# Reading a nanobody interface with an HMA domain

The starting design is a 126-residue nanobody whose CDR3 lies along an exposed strand of a bacterial HMA domain-containing protein and reaches the neighboring helix.

Target: MSNLELKVSGMNCMHCVKRVEKALLELPGIKEVKVDLQTGMVSLDKPDDLSLDEIKAAIKEAGYQVES

Starting nanobody: QVQLQESGGGLVAAGGSLRLSCAASGNIFRIIAWGWYRQAPGKERELVASIEDDGGTEYADSVKGRFTISRDNAKNTVYLAMASLKPEDTAVYYCAAVFDYSEDSNPGRLHLKKYWGQGTQVTVSS

Numbering is sequential along each chain, rather than by an antibody scheme. Binder G108, L110, L112 and K114 form backbone hydrogen bonds with target L37, V35, V33 and K31, respectively. Both leucines rest against the helix, while binder Y37 and E52 meet its E26 and K22.

All structures and binding outcomes here are computed, and none is measured. Each step modifies the baseline, the best design so far.

## Step 1

Problem: What does K to R at position 113, in CDR3, do?

Solution: It is predicted to be neutral. Both side chains lie against target E32. Arginine adds a salt bridge without evident benefit, and the baseline stands.

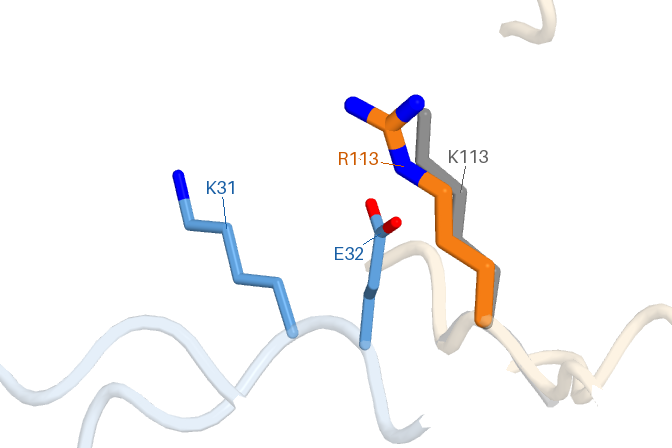
K to R at position 113 near target K31 and E32, with the old side chain gray, the new orange and the target blue. Each close-up shows one of several predicted models, with close polar atoms joined by dashes; only those that persist from model to model count as bonds in the text.

## Step 2

Problem: What follows from A to E at position 33, in CDR1, with G to S at position 108?

Solution: The pair is predicted to be harmless but brings no gain, and is not kept. Binder S108 adds contact with target Q38. Replacing an unengaged alanine, binder E33 pairs with target K22 but approaches the like-charged E26, while both CDR3 leucines lose contacts with target E21. Gains and losses may cancel.

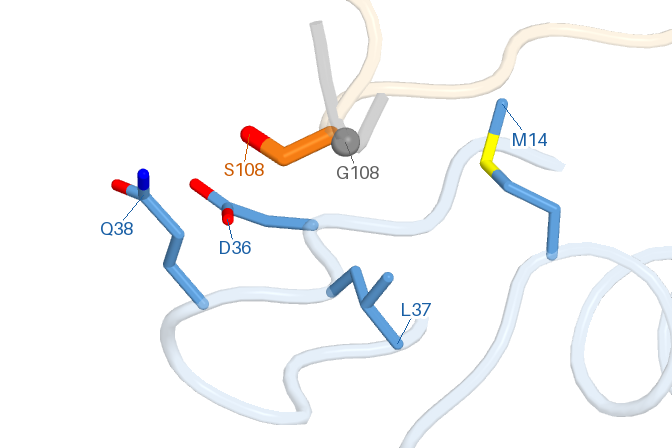
G to S at position 108 near target D36, L37 and Q38.

## Step 3

Problem: How does L to I at position 112 fare with K to R at position 113?

Solution: The combination is predicted to be very harmful and is dropped. No reliable pose emerges. Arginine alone is tolerated, which implicates isoleucine: branching near the backbone may spoil leucine's fit against target E21 and L25.

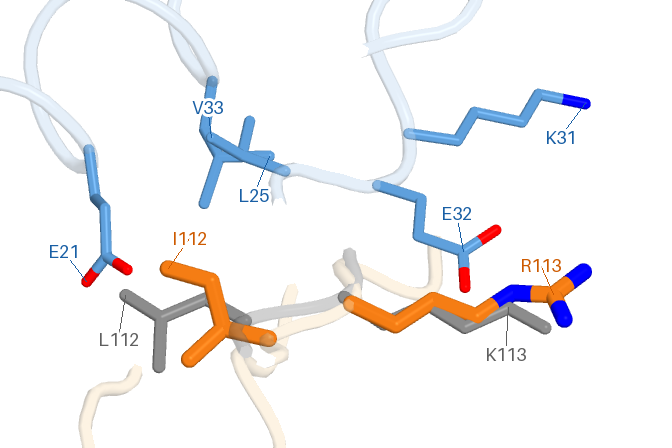
L to I at position 112 and K to R at position 113 near target E21, L25 and E32.

## Step 4

Problem: What about G to S at position 108 with R to V at position 109?

Solution: This is predicted to be beneficial, and both replacements enter the baseline. Serine keeps the backbone bond to target L37, touches Q38 and hydrogen-bonds to D36. Valine gives up arginine's salt bridge to target D36 but rests against K34 and D36, as suits a strand-favoring residue. Binder L110 loses target M14. Neither replacement can be credited alone.

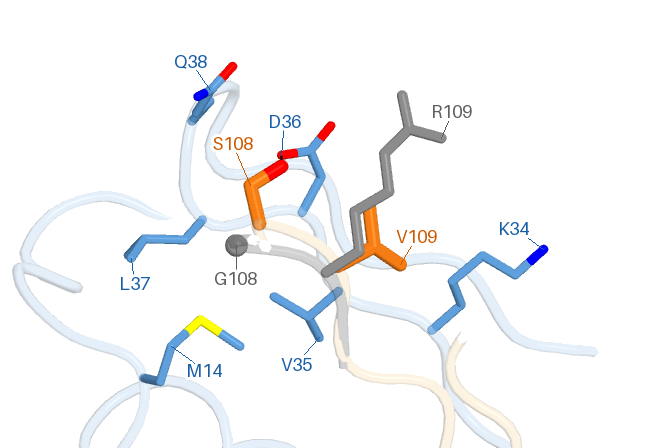
G to S at position 108 and R to V at position 109 near target K34, D36 and Q38.

## Step 5

Problem: What results from L to F at position 110 with K to L at position 114?

Solution: Together they are computed to be strongly unfavorable and are discarded. Phenylalanine trades target K18 and E21 for M14 and L37. Binder L114 still touches target L25 but cannot keep lysine's salt bridge to E26. Hydrogen bonds from binder Y37 to target E26 and binder L112 to target E21 also disappear. Either replacement could be responsible.

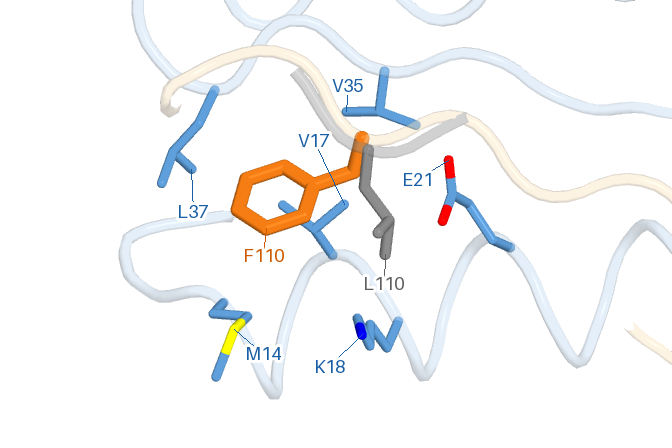
L to F at position 110 near target M14, V17, K18, E21 and L37.

## Step 6

Problem: What does L to N at position 112 do?

Solution: It is expected to hurt badly, so leucine stays. The complex cannot be modelled reliably. Short, polar asparagine probably cannot replace leucine's hydrophobic contact with target L25.

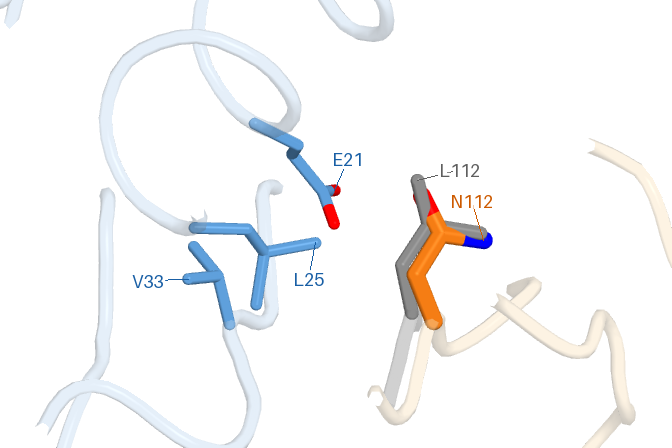
L to N at position 112, overlaid on the earlier pose, near target E21, L25 and V33.

## Step 7

Problem: How does E to R at position 52, in CDR2, fare?

Solution: The reversal is predicted to be highly deleterious and is rejected. Glutamate forms salt bridges with target K18 and K22, whereas arginine only rests against E21. The pose shifts, and hydrogen bonds to target E26 and D36 vanish. The two lysines plausibly repel the new positive charge.

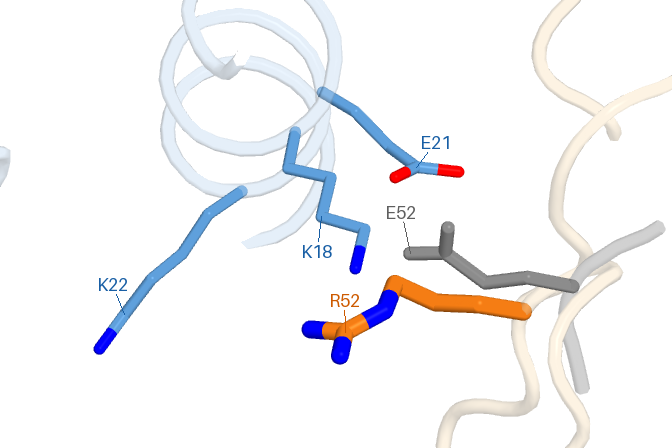
E to R at position 52 near target K18, E21 and K22.

## Step 8

Problem: What comes of V to I at position 98, in CDR3?

Solution: It is predicted to be helpful and joins the baseline. Valine only grazes target L25, while isoleucine, one carbon larger, settles against it. Better hydrophobic packing likely explains the gain, even though binder V109 loses contact with target K34.

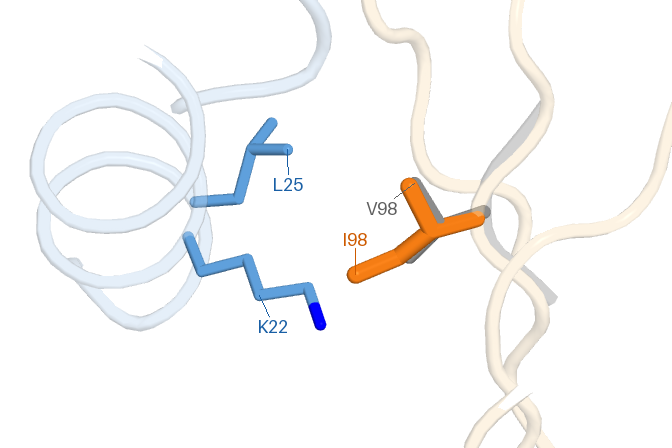
V to I at position 98 near target K22 and L25.

## Step 9

Problem: What about G to S at position 56, in CDR2, with K to R at position 113?

Solution: The predicted effect is neutral, leaving the baseline unchanged. Neither residue at position 56 steadily engages the target. Binder K113 already forms a salt bridge with target E32 in this baseline, and arginine merely reproduces it.

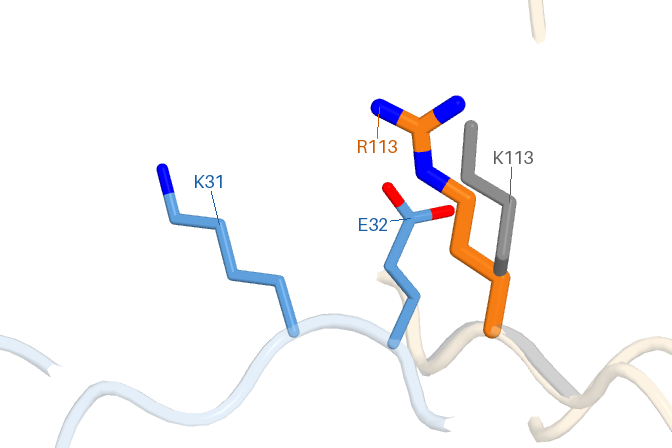
K to R at position 113 near target K31 and E32.

## Step 10

Problem: What follows from H to N at position 111 with K to N at position 113?

Solution: These are predicted to be severely harmful and are dropped. No dependable pose remains. In the baseline, histidine hydrogen-bonds to target E32 and touches K34, while lysine pairs with E32. The shorter, uncharged asparagines may fail to hold this strand, though their separate effects are unknown.

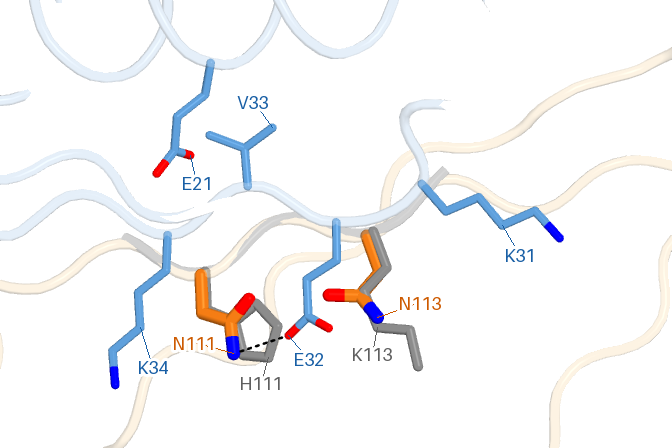
H to N at position 111 and K to N at position 113 near target E32 and K34.

## Step 11

Problem: What does I to V at position 32, in CDR1, do?

Solution: It is predicted to be harmless, without displacing the baseline. Isoleucine skims target K18 and K22. Valine rests against K18, which also gains a salt bridge from binder D53, but these contacts bring no evident advantage.

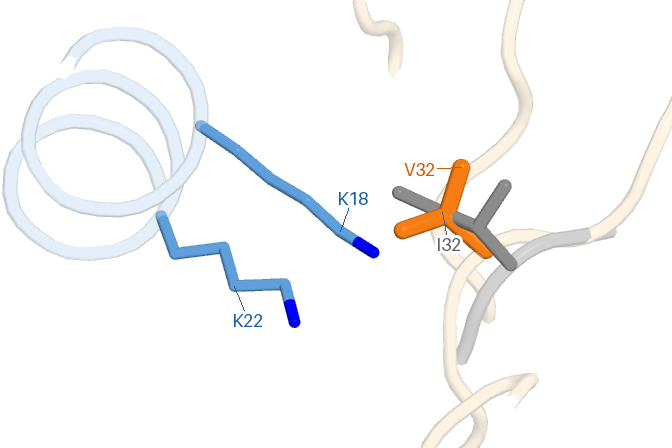
I to V at position 32 near target K18 and K22.

## Step 12

Problem: How does F to M at position 99, in CDR3, fare?

Solution: The replacement is predicted to be neutral and is not kept. Neither side chain makes lasting contact with the target, which probably explains the indifference.

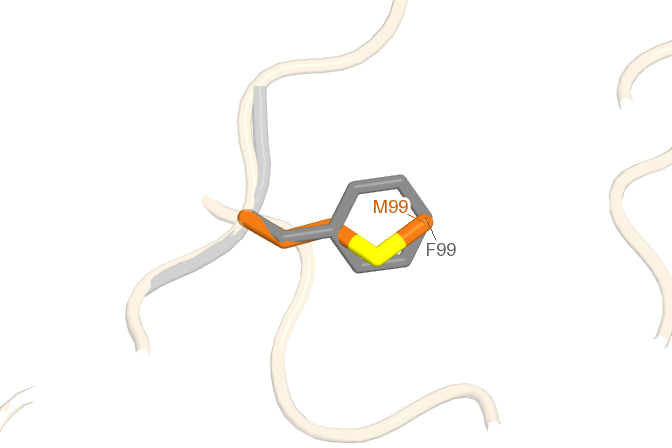
F to M at position 99, with no target residue close enough to draw.

## Step 13

Problem: What results from L to F at position 110 with L to M at position 112?

Solution: The pair is computed to be unfavorable, so both leucines stay. Phenylalanine again exchanges target K18 and E21 for M14 and L37. Methionine reaches target K18, but loses L25 and the backbone's hydrogen bond to E21. Strand pairing survives and binder D53 gains a salt bridge with target K18, so poorer side-chain fit is the likelier cause.

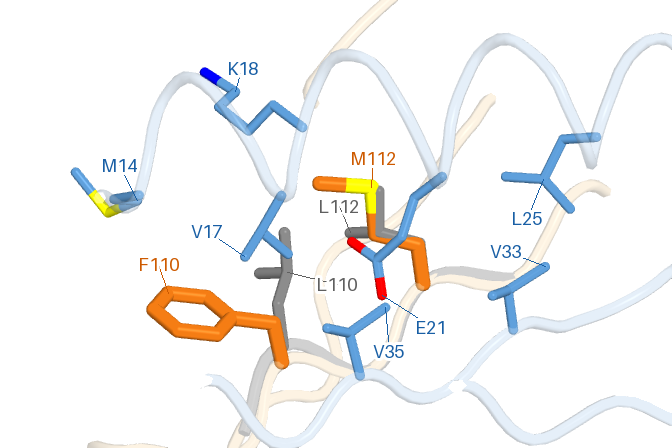
L to F at position 110 and L to M at position 112 near target V17, K18, E21 and L25.

## Step 14

Problem: What about V to P at position 109 with L to Y at position 110?

Solution: They are expected to hurt greatly and are discarded. Proline only brushes target V35 and D36, and tyrosine turns toward target M14 and L37 as phenylalanine does. Binder S108 loses target L37 and Q38, and binder L112 loses its hydrogen bond to target E21. Proline's rigid backbone may distort the pairing, but the aromatic ring could also contribute.

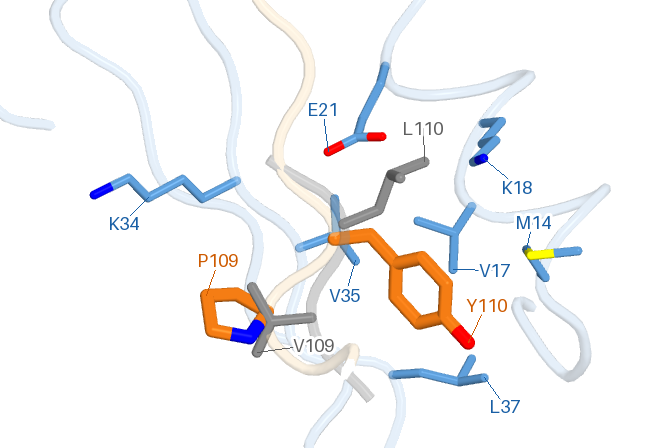
V to P at position 109 and L to Y at position 110 near target M14, V17, V35 and L37.

## Step 15

Problem: What comes of H to Q at position 111 with L to R at position 112?

Solution: The outcome is predicted to be strongly deleterious, and the baseline holds. No trustworthy pose is found. Arginine would bring charge to the hydrophobic contact with target L25, and glutamine may not reproduce histidine's bond to target E32. The blame cannot be divided.

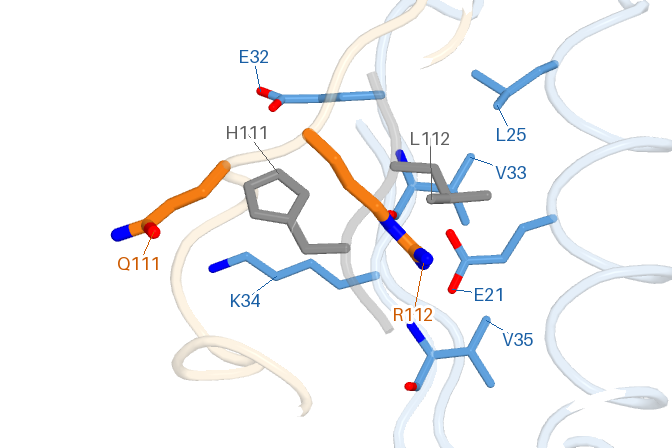
H to Q at position 111 and L to R at position 112, overlaid on the earlier pose, near target L25, E32 and K34.

## Step 16

Problem: How does E to W at position 52 fare with K to R at position 113?

Solution: This is predicted to be harmful and is not adopted. Tryptophan lies against target K18 and K22 but forfeits the salt bridge to K22, although binder D53 and E58 now pair with those lysines. Arginine keeps its contacts with target E32 and is tolerated elsewhere, so replacing glutamate is the probable cause.

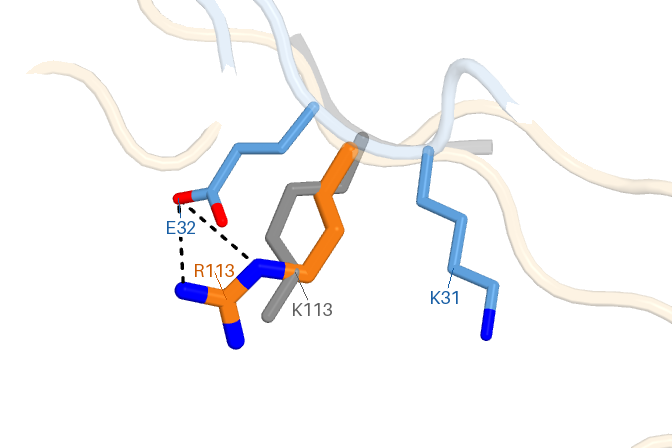
K to R at position 113 near target K31 and E32.

## Step 17

Problem: What follows from D to G at position 53, in CDR2, with L to Q at position 112?

Solution: Both are dropped, as the pair is computed to be highly unfavorable. The pose becomes unreliable. Binder D53 only grazes target K18, so the stronger suspect is polar glutamine in leucine's place beside target L25, echoing step 6.

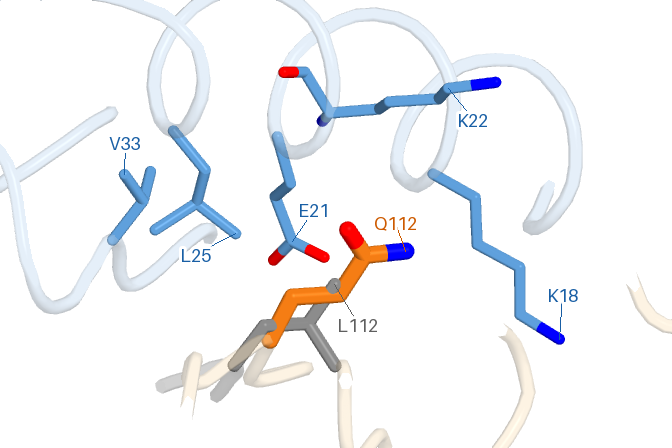
L to Q at position 112 near target E21, L25 and V33.

## What this target wants

The best design combines G to S at position 108, R to V at position 109 and V to I at position 98. It has a confidently modelled interface and is predicted to bind far better than the start.

Final nanobody: QVQLQESGGGLVAAGGSLRLSCAASGNIFRIIAWGWYRQAPGKERELVASIEDDGGTEYADSVKGRFTISRDNAKNTVYLAMASLKPEDTAVYYCAAIFDYSEDSNPSVLHLKKYWGQGTQVTVSS

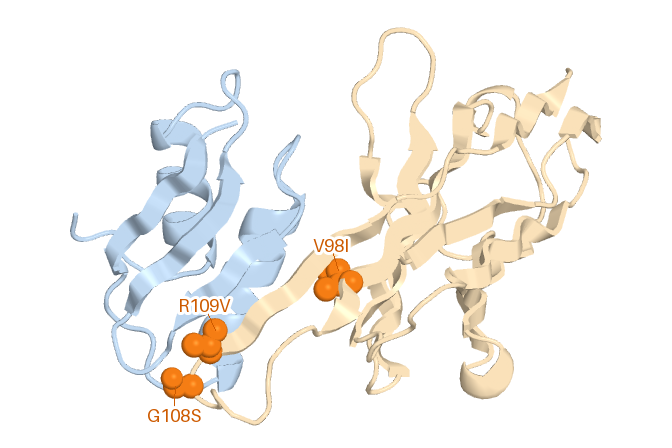
The final complex, with the target pale blue, the binder pale orange and the changed side chains as orange spheres.

The predictions favor a CDR3 whose backbone, at positions 108, 110, 112 and 114, pairs with the target from L37 to K31. Facing the helix, they favor leucine at binder positions 110 and 112, with I98 adding hydrophobic cover over target L25. Near target D36, serine and valine do well together at binder positions 108 and 109.

Around this core, the favored designs match the target's charges: binder E52 for target K22, binder K114 and the hydroxyl of Y37 for target E26, and binder H111 with lysine or arginine at 113 for target E32.

The predictions argue most clearly against replacing binder L112 or E52. Aromatics at binder position 110, proline at 109, and the loss of H111, K114 or the positive charge at 113 also look risky, though each is tested only alongside another replacement.